Design review of a minibinder against a molybdopterin synthase sulfur carrier subunit

A loop tyrosine, surrounded by hydrophobic side chains from two helices of the starting binder, was the most distinctive residue of this site on the molybdopterin synthase sulfur carrier subunit of an Acidobacteriota bacterium. All structures and binding effects described here were computed, not measured.

Target sequence: MRVNIRVFARLRDIVGAAELDRDVPTGTTAQRLWEDLVEEFPDISTYTGSISTAVNAEYAKMETVLDDGDEVAFLPPVSGGEVPGSHWVRLCLKN

Starting binder, 82 residues: DEEKFYDAMLQFLSNLAAKLEEAYDEGDEEDFMILFRMLKSFLKHLKELAKDGPSKMYEKIVKEVEKLYRKFKKLFKKIKNQ

Here is the predicted structure of the unmutated complex.
């Protein structure tokens, strides 16, 4: 089956493209797709465990099983040593 | 497990908001439009969970995501009017 992969920010710089098309086995998960990308682009491995995933513009768990024609987006955290978005959201929730 | 799911959603929201700001500041209209659609879809999903689901914790997230949605909707309109 064929899926579209969209990457942002640092992932785009490493991958060299904003989107990729890949053929994957039926039953492939977002996690497996990420692992396949790490094999192709080892430098993205630093985001494993902190990457956020969306399928067809909806939040998805890494365990999500993909379907033919799905668009999978990987959103890395902002670099800088801590989880910057976590801090920002915590400030919003406090206020 | 529920706490881990909640933390994963906050991380997703945080990453999404940060990427929206970066795309806007860099003038990356294509990325901004895609990310904004993700935010809109995320809010719709959260509202369904809050309305039909058993958990009150989603109500607080819905309010914060609505604030973010209004902020980035204004920025989205500026991009479309350029």
């Amino acid at each position: 089956m064929r899926v579209n992969i969209r990457v942002f920010a640092r992932l785009r710089d490493i991958v060299g493209a904003a989107e990729l098309d890949r053929d994957v086995p039926t039953g492939t998960t977002a996690q497996r797709l990420w692992e396949d990308l790490v094999e192709e682009f080892p430098d993205i491995s630093t985001y494993t465990g902190s990457i956020s995933t969306a399928v067809n513009a909806e939040y998805a768990k890494m365990e999500t099983v993909l379907d033919d024609g799905d668009e999978v987006a990987f959103l890395p955290p902002v670099s800088g040593g801590e989880v910057p978005g976590s801090h920002w959201v915590r400030l919003c929730l406090k206020n | 497990d529920e706490e881990k799911f909640y933390d994963a959603m906050l991380q997703f929201l945080s990453n999404l908001a940060a990427k929206l700001e970066e795309a806007y500041d860099e003038g990356d209209e294509e990325d901004f439009m895609i990310l904004f659609r993700m935010l809109k879809s995320f809010l719709k999903h959260l509202k369904e969970l809050a309305k039909d689901g058993p958990s009150k914790m989603y109500e607080k997230i819905v309010k914060e995501v609505e604030k973010l949605y209004r902020k980035f909707k204004k920025l989205f309109k500026k991009i479309k009017n350029q």

That tyrosine, target Y59, met binder F5, M9, F12 and F42. The binder's first helix also ran past target S52, L75 and P76, its second covered target F8, and its third lay against the target helix bearing W88, C92 and L93. Each variant was made from and compared with the current lead, initially the starting binder.

L35Y, in the second helix, was predicted to weaken binding. The leucine had rested against target F8, and with tyrosine the complex could not be modelled reliably. A larger, hydroxyl-bearing ring may fit poorly beside that phenylalanine.

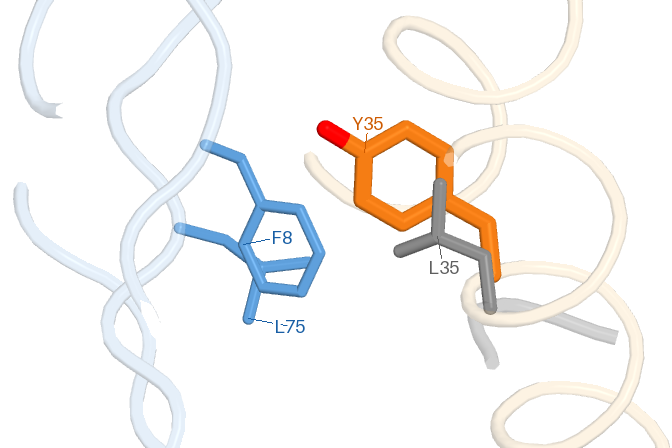
L35Y near target F8 and L75, with the old side chain gray, the new one orange and target residues blue. These views use one predicted model apiece and draw its polar contacts as dashes; the text counts only contacts that most of the models share.

K60Q and K71V, both in the third helix, left predicted affinity about level. Binder position 60 lost its contact with target L93, while the valine only grazed target C92, where the lysine had had no stable partner. Binder L13 and I34 also slipped off target V89 and F8, respectively. These contacts seemed dispensable, and the current lead stayed.

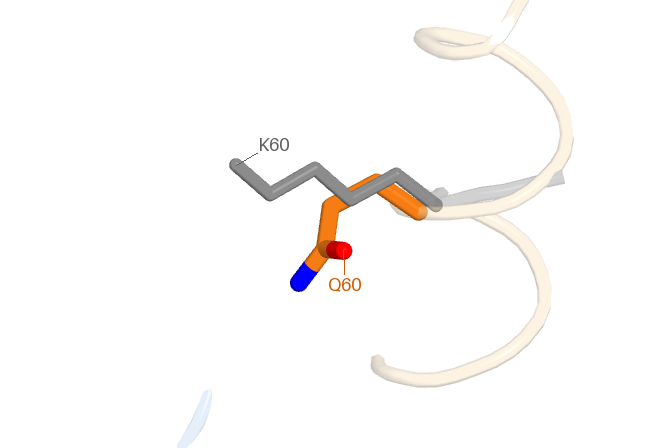
K60Q, with the old binder laid onto the new pose and no target residue near enough to draw.

With L35K and E64H together, predicted affinity fell sharply. The original side chains had touched target F8 and C92, respectively, and the variant had no dependable placement. Burying a charge against a phenylalanine is a plausible cost, but the two mutations were not separated.

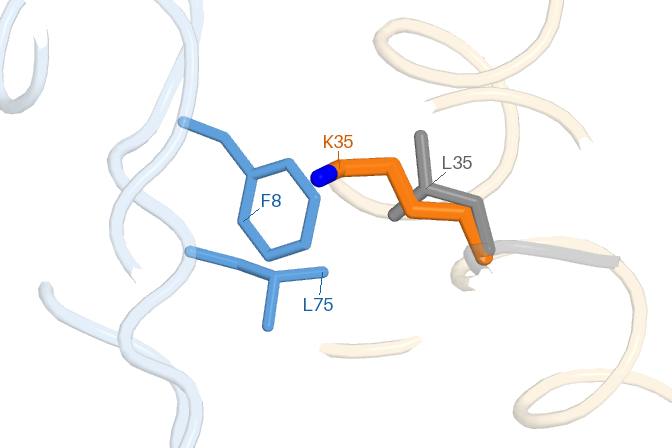
L35K near target F8 and L75, with the variant laid onto the earlier design's pose.

The pair I34M and E64N was predicted to be harmful. Binder I34 had lain across target R6 and F8 from the second helix, and binder E64 against target C92. The new binding arrangement was too uncertain to reveal which mutation was responsible.

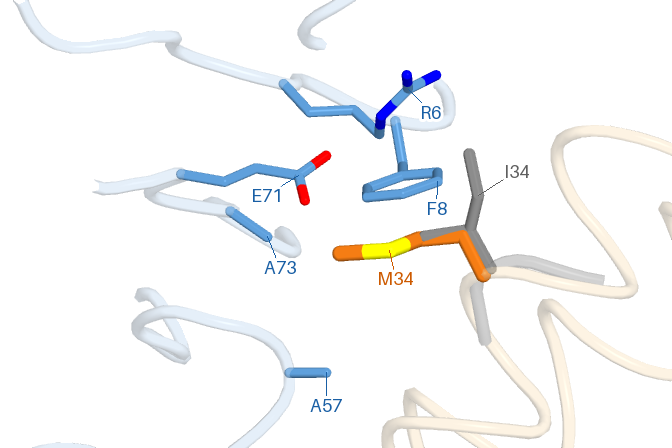
I34M among target R6, F8, A57, E71 and A73.

E64R alone was predicted to weaken binding. It replaced the glutamate beside target C92 with a longer, oppositely charged side chain. No trustworthy model of the complex emerged, so contacts could not explain the loss, and the starting binder remained the current lead.

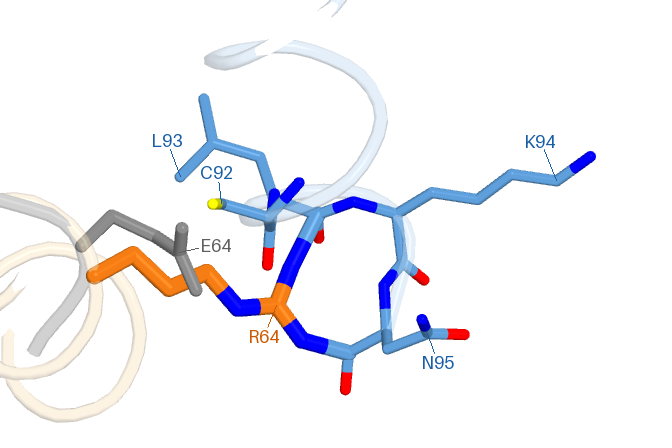
E64R beside target C92, L93, K94 and N95.

K19Y, in the first helix, was predicted to strengthen binding. Like the lysine, the tyrosine touched target A9 and P76 and hydrogen-bonded to the P76 backbone, but it also reached target L75 and V78. Its ring probably covered this nonpolar patch better than a flexible, charged chain. Binder D31 gained a salt bridge to target R6, although binder L13, L16 and I34 lost some packing. This variant became the current lead.

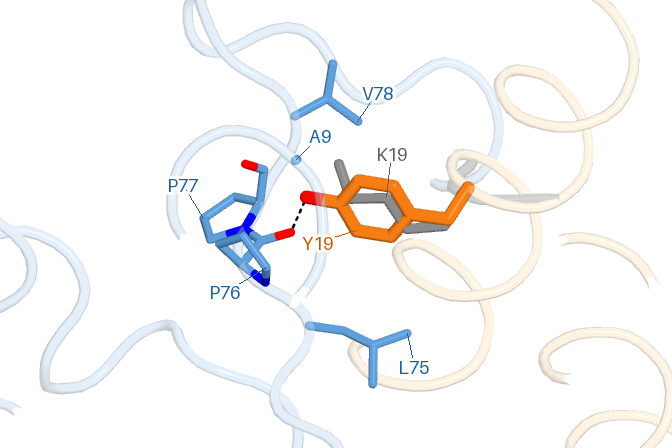
K19Y with target A9, L75, P76, P77 and V78.

Combining F5Y with D31G was predicted to be harmless, with no gain. Either ring at binder position 5 sat against target Y59. Glycine in the second helix gave up the aspartate's salt bridges to target R6 and R12 and its contact with target F8. Those bridges may have contributed little, as is common near solvent, unless F5Y masked their loss. Neither mutation was kept.

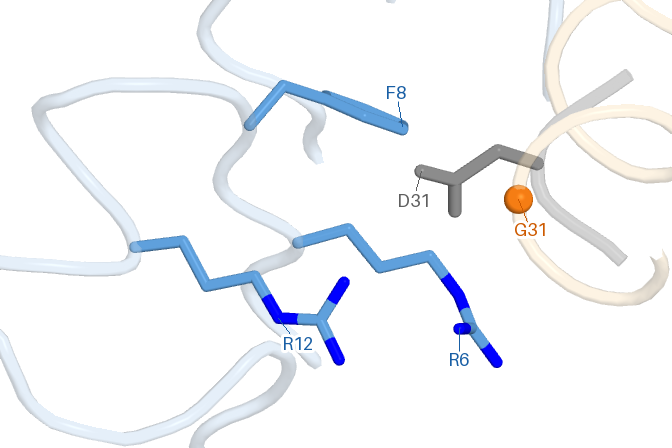
D31G near target R6, F8 and R12.

On changing the first helix by F12L, predicted affinity fell. The phenylalanine had spanned target S52, A54 and Y59, whereas leucine no longer reached A54. Renewed contact between binder L13 and target V89 did not compensate, suggesting that this strand surface needed the breadth of the ring.

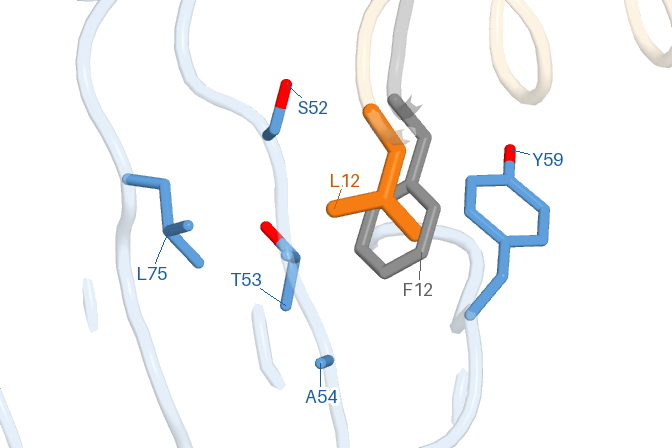
F12L against target S52, T53, A54, Y59 and L75.

S14E with H45Q was predicted to be helpful. In the first helix, a serine that only brushed target V89 became a glutamate that touched and hydrogen-bonded to target S86. In the second, an unengaged histidine became a glutamine lying against target E58 and Y59, with a hydrogen bond to the Y59 backbone. Either flexible polar side chain could have supplied the gain, and both entered the current lead.

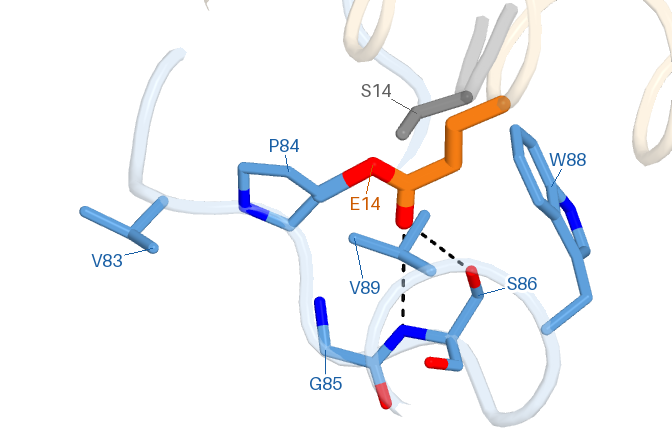
S14E near target V83, P84, G85, S86, W88 and V89.

M38I, in the second helix, was predicted to weaken binding. Methionine had touched target F8, A54 and A57; isoleucine kept the alanines but lost F8. The shorter, branched side chain apparently lacked the reach to span this hydrophobic surface.

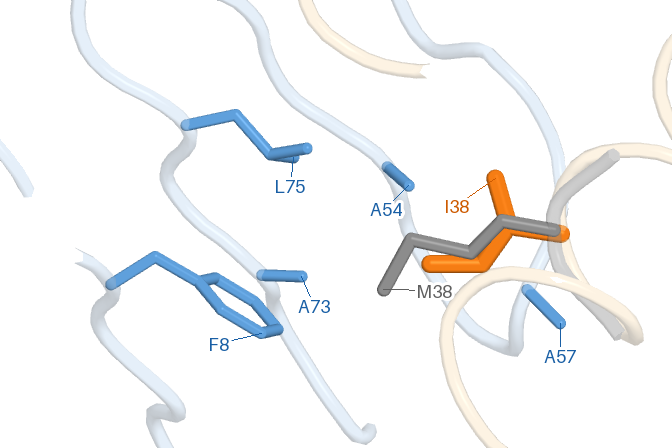
M38I among target F8, A54, A57, A73 and L75.

The adjacent mutations R37W and M38W were predicted to be very harmful. Binder position 37 still touched target A57, and W38 added target A73 and L75 to the methionine's partners. Other contacts appeared nearby, but binder F5, N15 and S41 lost hold of target K61, V78 and E58, respectively. The bulky rings may have shifted the binder, though neither was tested alone. Extra local contact did not mean a better predicted fit.

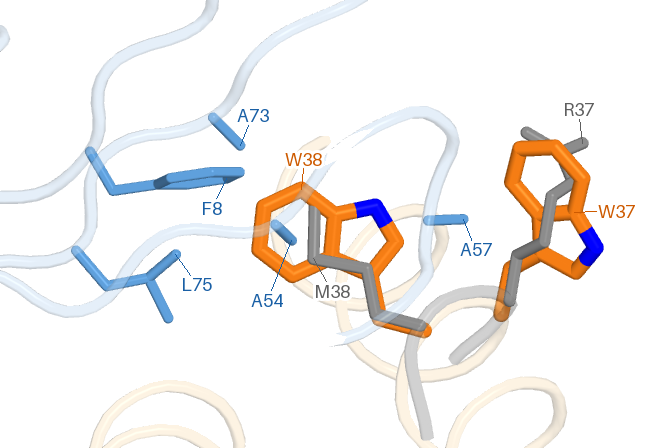
M38W and R37W with target F8, A54, A57, A73 and L75.

Introducing E14N and E64K left predicted affinity essentially unchanged. Asparagine exchanged the hydrogen bond to target S86 for packing against target W88, and lysine found no stable partner where glutamate had skimmed target C92. Binder Q11 gained a hydrogen bond to the backbone of target S50. Gains and losses may have balanced, and the current lead was retained.

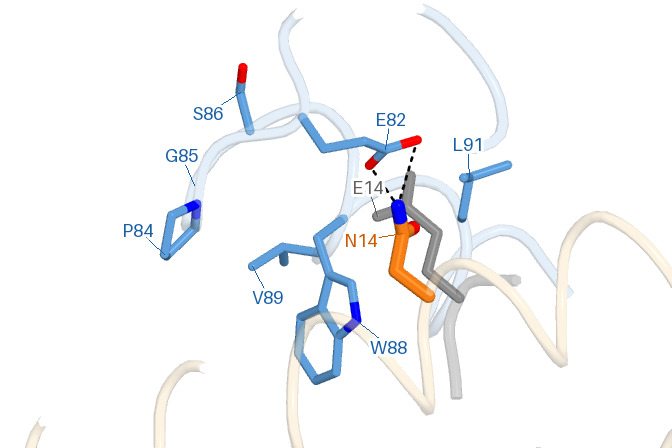
E14N near target P84, G85, S86, W88 and V89.

With N15S, in the first helix, predicted affinity rose. Asparagine had hydrogen-bonded to target S52 and the V78 backbone. Serine instead sat against target L75 and bonded to the P76 backbone, while binder F12 also reached target L75. The smaller side chain probably let the helix settle against this patch while still satisfying a backbone group. N15S joined the current lead.

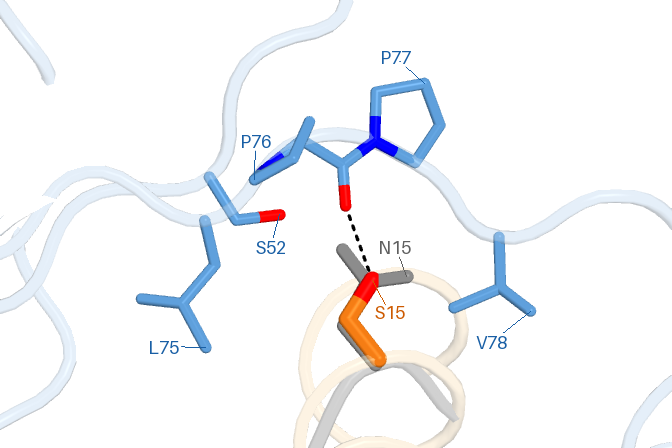
N15S beside target S52, L75, P76, P77 and V78.

E64K and K71Y, in the third helix, were predicted to strengthen binding. Glutamate had touched target W88 and C92, whereas lysine hydrogen-bonded to the backbones of target C92, L93 and N95, at a helix end where free carbonyls suit a positive charge. Tyrosine brought the previously idle position 71 against target W88 and V89. Binder L13, E21 and K67 also gained packing. E64K had brought no gain alongside E14N, so the tyrosine or the changed background may have mattered, but neither mutation was isolated. Both were carried forward.

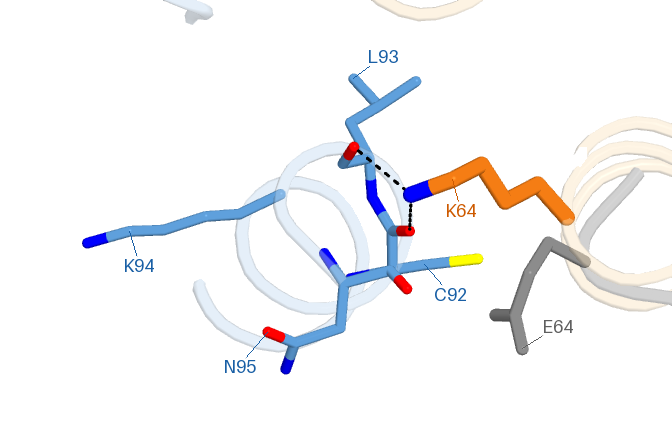
E64K near target C92, L93, K94 and N95, with the old binder laid onto the new pose.

A8G together with E14D was predicted to be harmful. Binder position 8 stayed at the fringe of target Y59. Binder E14 had by now settled against target L93, while aspartate made only glancing contacts with target V78, S86, W88 and V89. Binder E21, K64 and K67 also lost contacts. Shorter reach could be responsible, as could a less stable first helix, since both new residues are poorer helix formers.

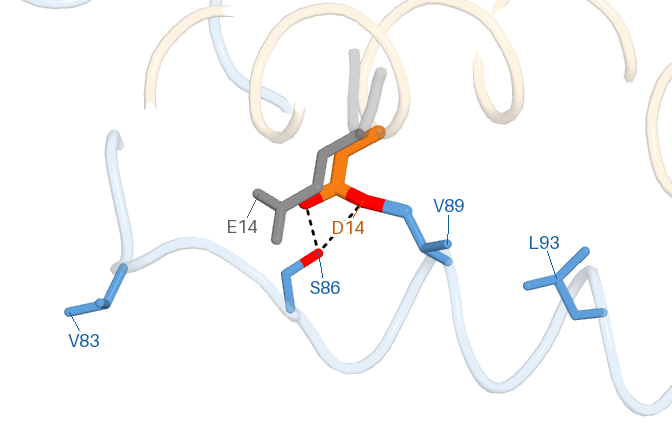
E14D near target V83, S86, V89 and L93.

I34L, in the second helix, was predicted to be harmless. Both isomers lay against target R6, suggesting some freedom in shape here. Binder M38 lost contact with target F8 without evident cost, so that contact alone may not explain the M38I result. The mutation was not adopted.

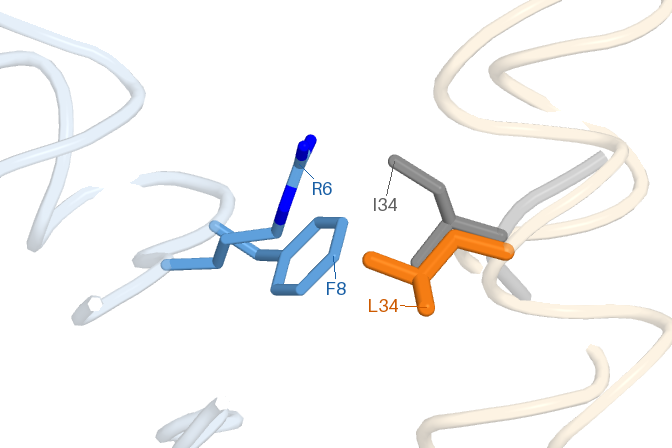
I34L beside target R6 and F8.

For L16I, in the first helix, predicted affinity held about steady. Either side chain made only marginal contact with target L75, which probably explains the tolerance. Binder Q11, Y19 and E21 picked up packing, while binder F12 lost target L75. The current lead stood.

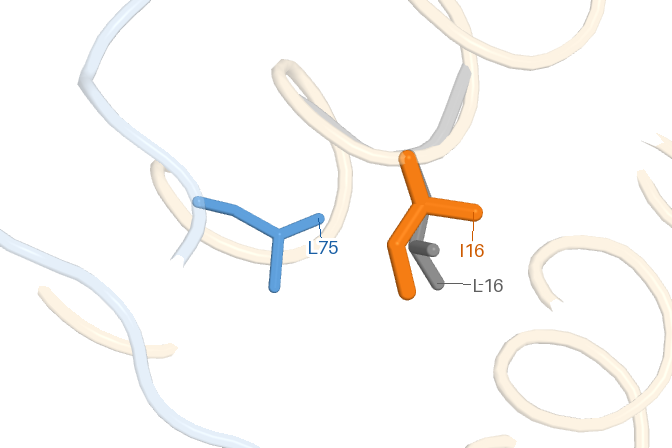
L16I beside target L75.

The best design overall was the variant that introduced E64K and K71Y, which also carried K19Y, S14E, H45Q and N15S. Its predicted binding was far stronger than that of the starting binder, and its interface was modelled with confidence.

Final binder: DEEKFYDAMLQFLESLAAYLEEAYDEGDEEDFMILFRMLKSFLKQLKELAKDGPSKMYEKIVKKVEKLYRYFKKLFKKIKNQ

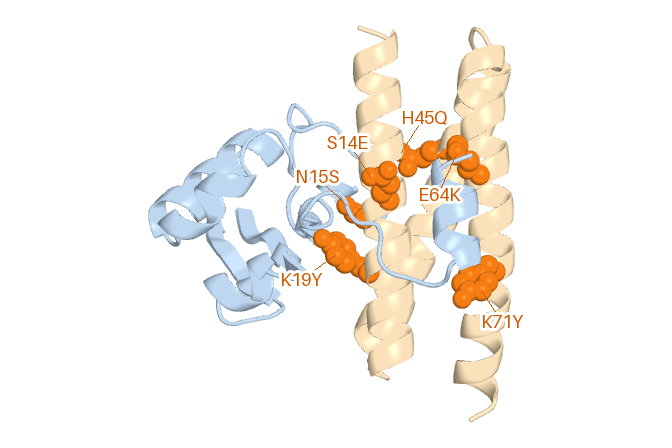
The final complex, with the target pale blue, the binder pale orange and side chains that differ from the start as orange spheres.

The predictions favored a hydrophobic center fitted to target F8, A54, Y59 and L75: phenylalanine at binder position 12, leucine at 35 and flexible methionine at 38, with binder F5, M9 and F42 around target Y59. Beside target L75 and P76, they favored tyrosine at binder position 19 and a small serine at 15, each combining packing with backbone hydrogen bonding and each supported by a single mutation. Glutamate at 14 with glutamine at 45, and lysine at 64 with tyrosine at 71 against the target's terminal helix, were favored only as pairs.

Conservative swaps at binder positions 16 and 34 were tolerated, as was losing the D31 salt bridges alongside F5Y. The predictions argued against leucine at 12, isoleucine at 38, paired tryptophans at 37 and 38, tyrosine and probably lysine at 35, and glycine at 8 combined with aspartate at 14. Arginine at 64 was also disfavored in the starting binder, so positive charge alone did not appear sufficient there.